# Substitutions in an antibody Fv against UPF0122 protein GX760_00130

The target is UPF0122 protein GX760_00130 from Erysipelothrix sp., possibly a single domain of it.

Target sequence: MLQNNTYFNNLLAWYGTLLTDKQAEIMQSYYEDDLSISEIADNNGVSRAAVHDTLKRAQDILEHYENTLKMVSKFEQRQKYYSKLMDLDIIEVSDIVKRLEEIE

Starting Fv, numbered sequentially along each chain: VH: QVQLLESGGGLVQPGGSLRLSCAASGFTFSKAIMSWVRQAPGKGLEWVSGIAPDGSNTYYADSVKGRFTISRDNSKNTLYLQMNSLRAEDTAVYYCARKRGYGRPDSPLKYWGQGTLVTVSS VL: QSVLTQPPSASGTPGQRVTISCSGSSSNIGSSHVSWYQQLPGTAPKLLIYKNSIRLSGVPDRFSGSKSGTSASLAISGLQSEDEADYYCSAVDSSTGRHVFGGGTKLTVL

Predicted complex (target, then binder):
């Protein structure tokens, strides 16, 4: 079962540089560091409502990019094919897969 | 959950070679900056080496430059440290570490493995 | 030789407040965020504080960090016996991109 923390941390890995520094920090605090909205508000000197609004905006941005570009879903699909190619146990094929991984 | 597991430590003679591995899980390994940090017995922490997510850039402490090579295999979610021309002062516990977040070079080292001991002795 | 300077030891009795200093330069503490690590005997370091003063989840609020100029400080109020550990400050050197550590402070709870 996909958990929200895993899902949004994955989106952050792929699209996090498209967020503002503030959005990325608050998203990381919530999804990676497991801080509560109250703790994030205290740490950043802002209201709980401001933290909630920032999380919502950042989530919407990340989901919009994934819905449009599908880089995460396509990467996961490519990994399945790379795994099948690696299972052929042919050195030249394995070398090419490693080069493809470097482009990713 | 993020897990980092080092292996490959052991006893080696001066001038010898050893390769450390770090198996990673619970995160998108191919997007993470990875590092090696070591700690000599009774001493402090020393950053040893770092590597960009795609392997394109590698960084070394002056104490190991030219002797150690960091690498990664993103298809196996594994980080490596090839250690050549080993010296007694390389004796340490070697930790695999990952920064908080992805792709931000100023982030702290949040995730640490349990370490693997390398002893360089005749 | 550590890049960041910490006192090699510190001590206090239960309930006291202790501080551990960390001194660096303009290329590290002066230009980047400070982190603090706790290391219990026989274990890996554990990130305690990042971005100068932000505690990770589960870190008691009696731990606090601050930064001024090229120096940083970790304060532990209400000292408890389980706080006995080694403490390291760390920063990233902006000129090299390398992590740098203090030499560590062994905290003893008397």
């Amino acid at each position: 079962m996909l958990q929200n923390n895993t899902y949004f941390n994955n989106l952050l890995a792929w699209y996090g540089t498209l967020l503002t520094d503030k959005q990325a920090e608050i998203m990381q605090s919530y999804y990676e560091d497991d801080l509560s909205i109250s703790e994030i508000a205290d740490n950043n000197g802002v209201s709980r409502a401001a933290v909630h609004d920032t999380l919502k905006r950042a989530q919407d941005i990340l989901e919009h990019y994934e819905n449009t570009l599908k880089m995460v879903s396509k990467f996961e699909q490519r990994q399945k094919y790379y795994s099948k190619l690696m299972d052929l146990d042919i050195i030249e094929v394995s070398d090419i897969v490693k080069r493809l991984e470097e482009i990713e | 959950q993020v897990q980092l597991l080092e292996s490959g430590g052991g006893l080696v003679q001066p001038g010898g070679s050893l390769r450390l591995s770090c198996a990673a899980s619970g995160f998108t390994f191919s997007k993470a900056i990875m590092s090696w940090v070591r700690q000599a017995p009774g001493k402090g922490l020393e950053w040893v080496s770092g590597i960009a997510p795609d392997g394109s850039n590698t960084y070394y402490a002056d104490s190991v430059k030219g002797r150690f090579t960091i690498s990664r295999d993103n298809s196996k979610n594994t980080l490596y440290l090839q250690m050549n021309s080993l010296r007694a002062e390389d004796t340490a516990v070697y930790y695999c570490a990952r920064k908080r977040g992805y792709g931000r070079p100023d982030s702290p080292l949040k995730y640490w493995g349990q370490g693997t001991l390398v002893t360089v002795s005749s | 030789q550590s890049v960041l300077t910490q006192p090699p030891s510190a001590s206090g009795t239960p309930g006291q407040r202790v501080t551990i200093s960390c001194s660096g330069s303009s290329s590290n503490i002066g230009s980047s965020h400070v982190s603090w690590y706790q290391q219990l005997p026989g274990t890996a370091p554990k990130l305690l504080i990042y971005k100068n003063s932000i505690r990770l989840s589960g870190v008691p609020d009696r731990f606090s960090g601050s930064k001024s100029g090229t120096s940083a400080s970790l304060a532990i109020s209400g000292l408890q016996s389980e706080d006995e550990a080694d403490y390291y400050c760390s920063a990233v050197d902006s000129s090299t991109g390398r992590h740098v550590f203090g030499g560590g402070t062994k905290l003893t709870v008397l």

All structures here, and all verdicts on whether a substitution helps, hurts or preserves binding, are computed rather than measured.

## 1. VH Arg100→Asn / VL Ser57→His

This pair of CDR substitutions is predicted to weaken binding greatly. In the starting design, VH Arg100 forms salt bridges with target Glu25 and Asp33 and hydrogen bonds with Gln28 and Ser29, while VL Ser57 grazes target Asp33, Asp34 and Leu35. The mutant has no reliable pose. Losing a positive charge among acidic residues is a plausible cause, but the effects cannot be separated. The starting design remains the incumbent.

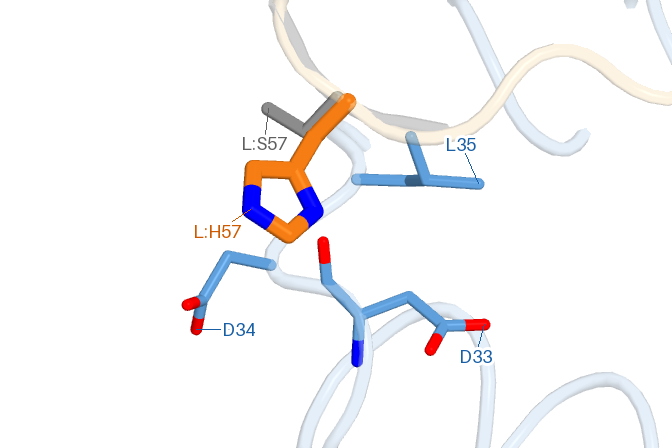
VL Ser57→His laid onto the earlier pose near target Asp33, Asp34 and Leu35, with the old side chain gray, the new one orange and target residues blue. Here and below, any dashes link polar atoms that lie close in one sampled model; the discussion ignores those that don't recur across predictions.

## 2. VL Ser57→Trp

What VL Ser57→Trp does to predicted binding is weaken it sharply. The small CDR-L2 serine only brushes the target around Asp34, and with tryptophan the model cannot place the complex with confidence. There may be too little room here for a large ring. The mutant is dropped.

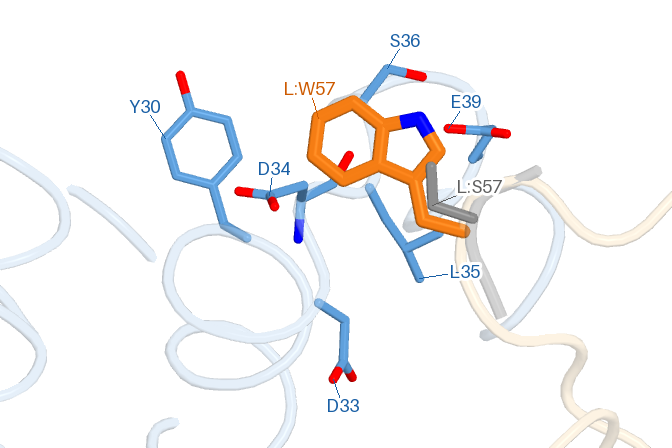
VL Ser57→Trp laid onto the earlier pose near target Tyr30, Asp33, Asp34, Leu35, Ser36 and Glu39.

## 3. VH Arg100→Phe

Swapped into the incumbent, VH Arg100→Phe impairs modelled binding. The ring rests against target Glu25 but cannot reproduce arginine's salt bridges or hydrogen bonds. The pose shifts, bringing VH Gln1 and Val2 onto target Asp34 and Glu32, respectively. Hydrogen bonds are lost from VH Gly101 and Lys110 to target Glu32, and from VL Tyr50 to target Asp33. Arg100 stays.

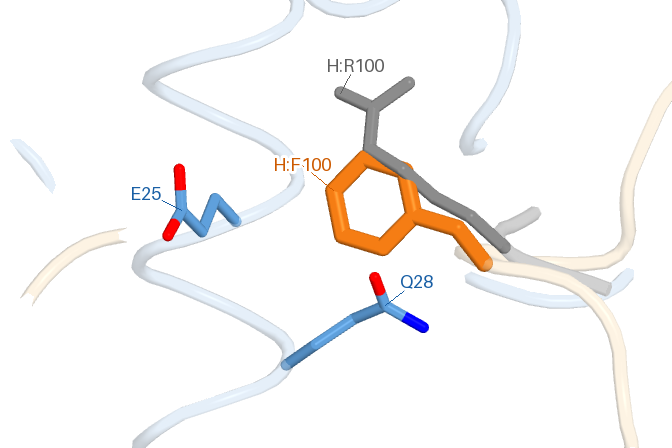
VH Arg100→Phe near target Glu25 and Gln28, with the old binder laid onto the new pose.

## 4. VH Lys31→Met / VH Arg98→Ala

Together, these substitutions in the binder weaken predicted binding. In CDR-H1, Met31 keeps lysine's contact with target Ala13 but loses Trp14. In CDR-H3, Ala98 gives up the salt bridge to target Glu32 and makes no lasting contact. Either loss could be responsible, and neither substitution is kept.

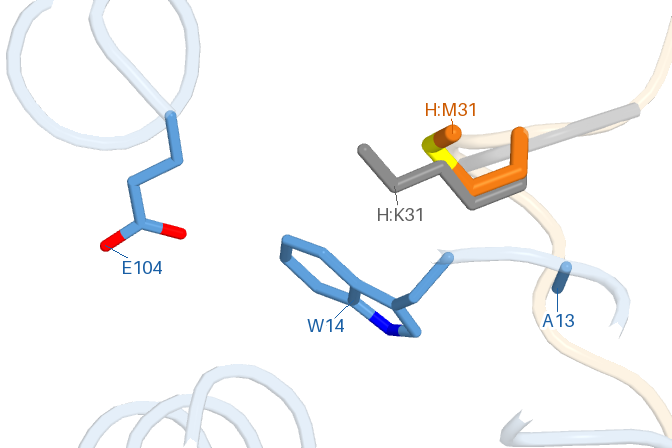
VH Lys31→Met near target Ala13, Trp14 and Glu104.

## 5. VH Arg100→Lys

The computed effect of VH Arg100→Lys is to weaken binding severely. The positive charge survives, yet no dependable pose emerges. Charge alone seems insufficient: arginine's broad guanidinium group can donate hydrogen bonds in several directions, which may be how it spans target Glu25 and Asp33. The incumbent stands.

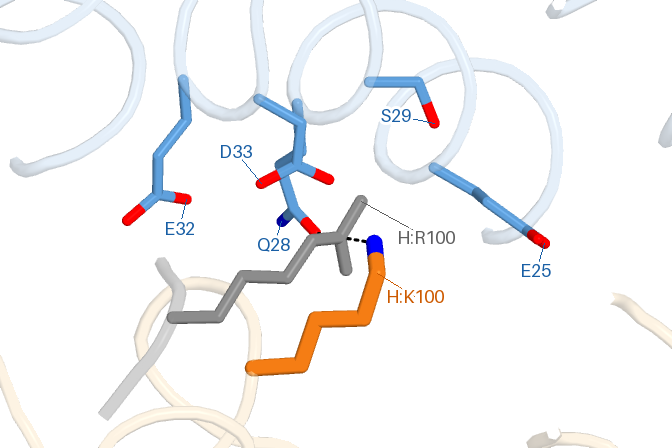
VH Arg100→Lys near target Glu25, Gln28, Ser29, Glu32 and Asp33.

## 6. VH Thr28→Ile

Placed in the incumbent, VH Thr28→Ile boosts predicted binding. The CDR-H1 threonine hydrogen-bonds to target Asn10 and touches Ala13. Isoleucine gives up that bond and instead lies against Asn10, Trp14 and Phe75. Covering these aromatic residues with a nonpolar side chain appears to be worth more than the polar contact. This mutant becomes the incumbent.

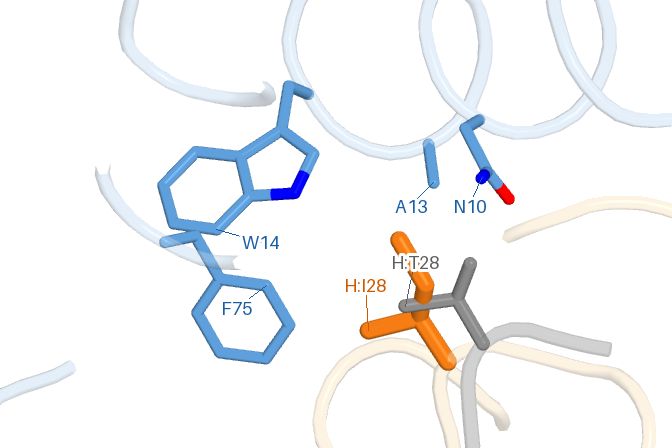
VH Thr28→Ile near target Asn10, Ala13, Trp14 and Phe75.

## 7. VH Arg100→Thr / VL Lys51→Arg

These substitutions, in CDR-H3 and CDR-L2, are expected to weaken binding greatly. VH Thr100 retains a hydrogen bond to target Gln28 but no salt bridges, and VL Arg51 pairs with target Asp21 where lysine paired with Glu25. Target Glu25 thus loses its positive partners at these positions. The pose moves, and despite some new contacts, VH Ile28 leaves target Phe75 and VH Gly101 loses its bond to target Glu32. Both substitutions are discarded.

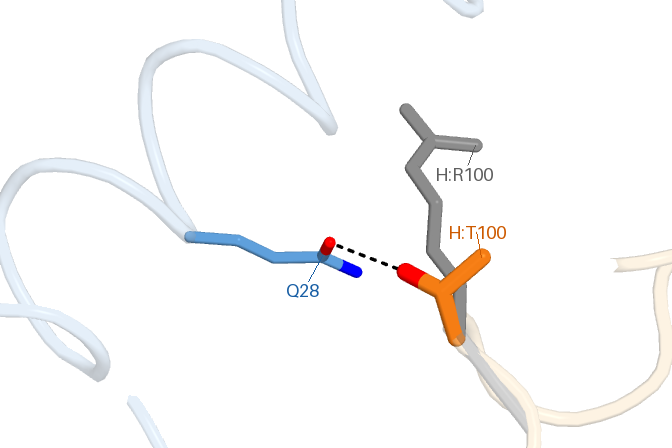
VH Arg100→Thr near target Gln28, with the old binder laid onto the new pose.

## 8. VH Ile28→Phe / VL Tyr50→Asn

What this pair does to modelled binding is leave it about as it is. VH Phe28 keeps isoleucine's contacts and also reaches target Val72 and Glu76. In the VL framework, Asn50 loses tyrosine's hydrogen bond to target Asp33 and only skims Glu25. A gain may be cancelling a loss, or both changes may matter little. The incumbent keeps Ile28 and Tyr50.

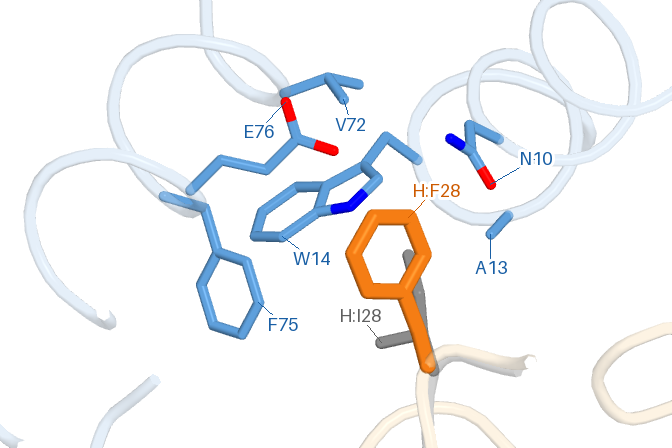
VH Ile28→Phe near target Asn10, Ala13, Trp14, Val72, Phe75 and Glu76.

## 9. VH Lys31→Trp / VL Ser57→Thr

Introduced into the incumbent, these changes impair predicted binding. VH Trp31 touches the same target residues as lysine, Ala13 and Trp14. VL Ser57, which in the incumbent lies against target Asp34 and hydrogen-bonds to its backbone, gives way to a threonine that bonds to the Asp33 backbone. VH Arg104 gains a bond to the backbone of target Gly16. These contacts do not clearly explain the decline, and the pair is dropped.

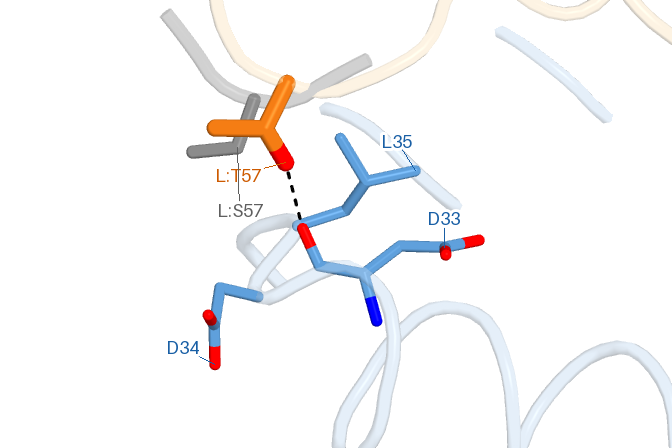
VL Ser57→Thr near target Asp33, Asp34 and Leu35.

## 10. VH Arg100→His

In the binder's CDR-H3, Arg100→His is predicted to weaken binding drastically. No trustworthy pose is found. Histidine is shorter than arginine and mostly uncharged at neutral pH, so it is unlikely to replace the salt bridges to target Glu25 and Asp33. The incumbent is unchanged.

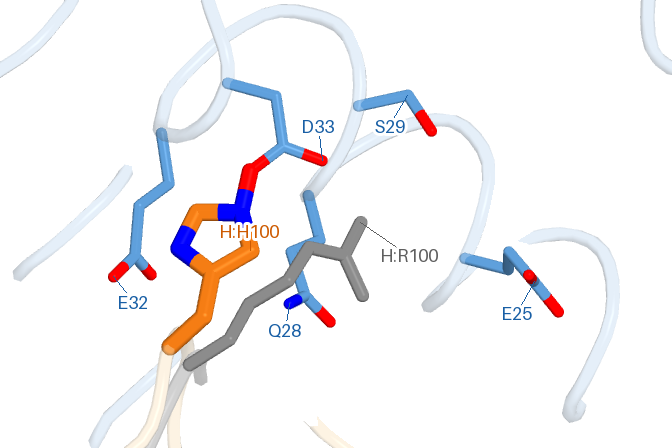
VH Arg100→His near target Glu25, Gln28, Ser29, Glu32 and Asp33.

## 11. VH Pro53→Asp / VH Asp106→Asn

The effect of this pair on computed binding is to strengthen it. Neither position 53 in CDR-H2 nor position 106 in CDR-H3 makes a persistent target contact, before or after. Elsewhere, VH Ile28 picks up target Ala13, and VH Arg104 hydrogen-bonds to the backbone of target Gly16. The loops may settle differently, but the contacts do not establish a cause, and neither substitution can be credited alone. Both enter the incumbent.

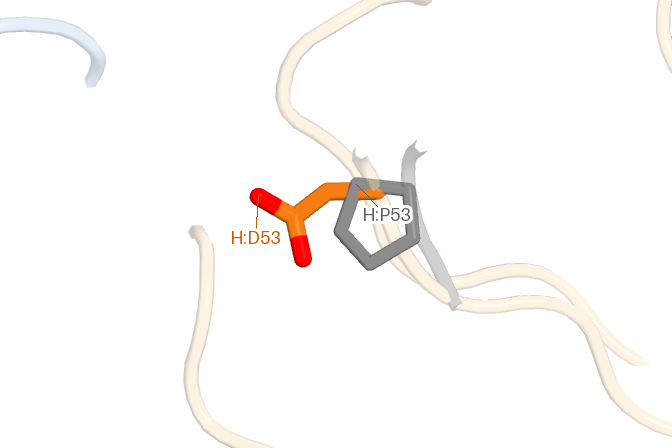
VH Pro53→Asp, with no target residue close enough to be drawn.

## 12. VH Ser30→Ile

Added to the incumbent, VH Ser30→Ile boosts modelled binding. Serine hardly reaches target Phe75, whereas isoleucine packs against both Phe75 and the C-terminal Glu104. The larger nonpolar side chain probably extends CDR-H1's cover of the hydrophobic surface beside VH Ile28. This mutant is the new incumbent.

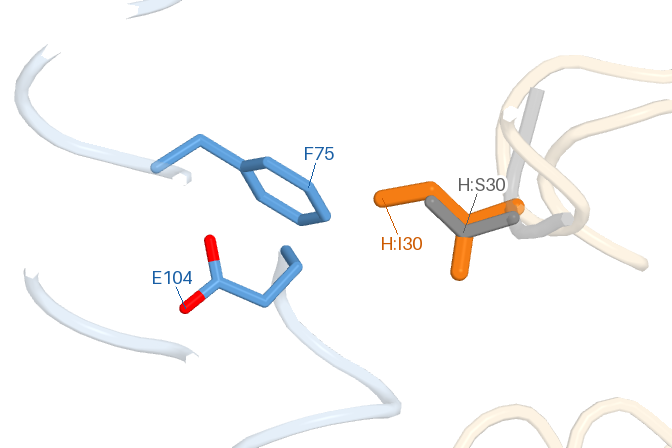
VH Ser30→Ile near target Phe75 and Glu104.

## 13. VH Arg100→Thr

On its own, this CDR-H3 substitution weakens predicted binding by a wide margin. Threonine touches and hydrogen-bonds to target Gln28, but the salt bridges to Glu25 and Asp33 disappear, as does a hydrogen bond from VH Arg104 to target Gln28. A new salt bridge between VH Asp73 and target Lys98 does not compensate. Threonine is therefore damaging even without the VL change of mutant 7, and Arg100 stays.

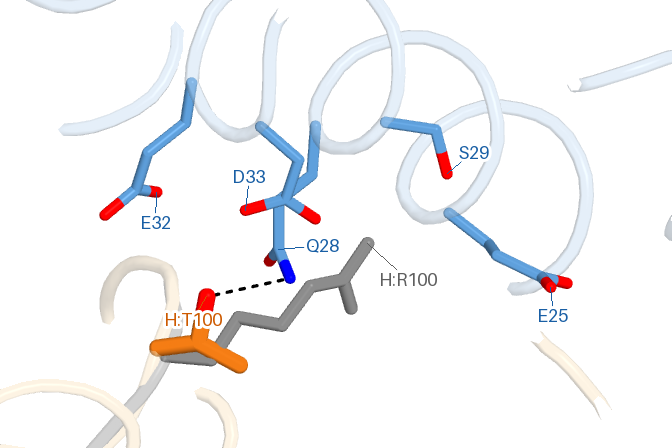
VH Arg100→Thr near target Glu25, Gln28, Ser29, Glu32 and Asp33.

## 14. VH Ala52→Gly / VL Gly97→Asn

What these substitutions do to expected binding is leave it essentially unchanged. The positions, in CDR-H2 and CDR-L3, have no stable target contact in either design. VH Arg104 loses its hydrogen bond to target Gln28, which suggests that this bond contributes little. Neither substitution is adopted.

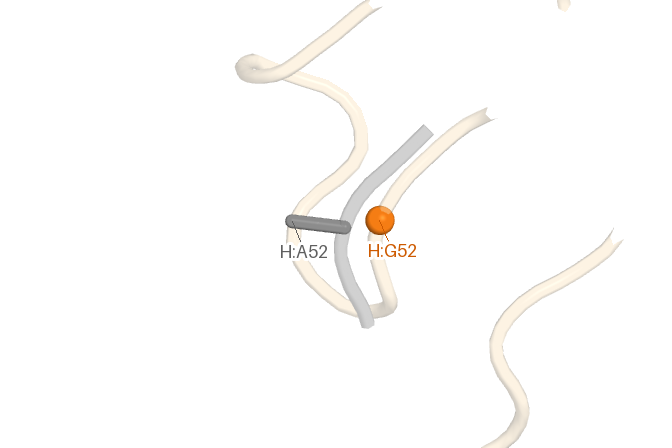
VH Ala52→Gly, with no target residue close enough to be drawn.

## 15. VH Arg100→Lys

Swapped into the current incumbent, VH Arg100→Lys greatly impairs predicted binding. This time there is a pose to inspect: lysine forms a salt bridge with target Asp33 and a hydrogen bond with Gln28, but misses Glu25. The bond from VH Arg104 to target Gln28 also goes, though mutant 14 tolerates that. Failure to hold Glu25 and Asp33 together is the likelier cause, and the incumbent is retained.

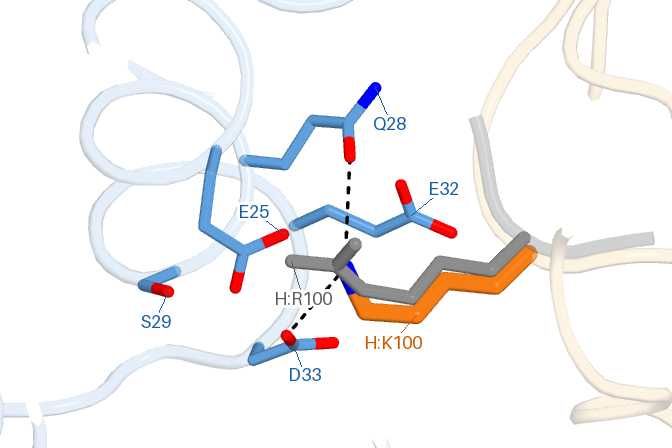
VH Arg100→Lys near target Glu25, Gln28, Ser29, Glu32 and Asp33.

## The final design

The best design is mutant 12, which carries VH Thr28→Ile / Ser30→Ile / Pro53→Asp / Asp106→Asn and the original VL. It is predicted to bind far better than the starting design, with a confidently modelled interface.

Final Fv: VH: QVQLLESGGGLVQPGGSLRLSCAASGFIFIKAIMSWVRQAPGKGLEWVSGIADDGSNTYYADSVKGRFTISRDNSKNTLYLQMNSLRAEDTAVYYCARKRGYGRPNSPLKYWGQGTLVTVSS VL: QSVLTQPPSASGTPGQRVTISCSGSSSNIGSSHVSWYQQLPGTAPKLLIYKNSIRLSGVPDRFSGSKSGTSASLAISGLQSEDEADYYCSAVDSSTGRHVFGGGTKLTVL

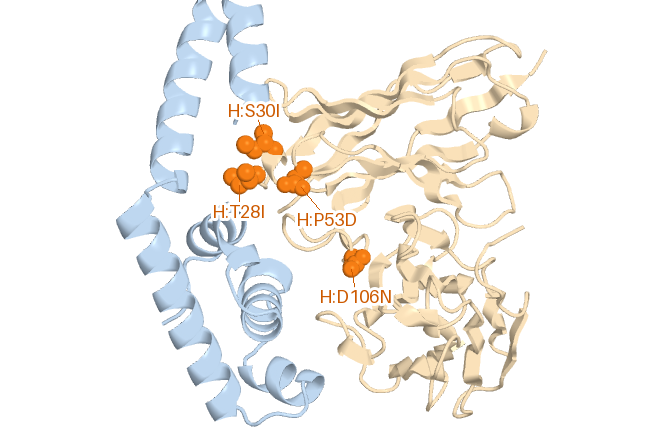
The whole final complex, with the target pale blue, the binder pale orange and side chains that differ from the start shown as orange spheres.

## What the target wants from a binder

The predictions favor positive charges and hydrogen-bond donors facing the target's acidic helix face, around Glu25, Glu32 and Asp33. Above all they favor arginine at VH 100, bridging target Glu25 and Asp33. Every replacement tried alone there does worse, whether aromatic, polar or positively charged. Around it, VH Arg98, Gly101, Lys110 and Tyr111 engage target Glu32, VH Lys110 and VL Tyr50 engage target Asp33, and VL Lys51 pairs with target Glu25. These supporting residues are not tested individually.

Against target Asn10, Ala13, Trp14 and Phe75, the predictions favor nonpolar side chains in CDR-H1. Isoleucines at VH 28 and 30 each improve modelled binding, and phenylalanine at 28 is tolerated in the one pairing tried. VH Asp53 and Asn106 are favored as a pair, apparently through an indirect effect.

The predictions argue against replacing VH Arg100, even with lysine, and against a bulky ring at VL 57. More tentatively, they favor keeping VH Lys31 and Arg98, which are changed only in double mutants that fare worse.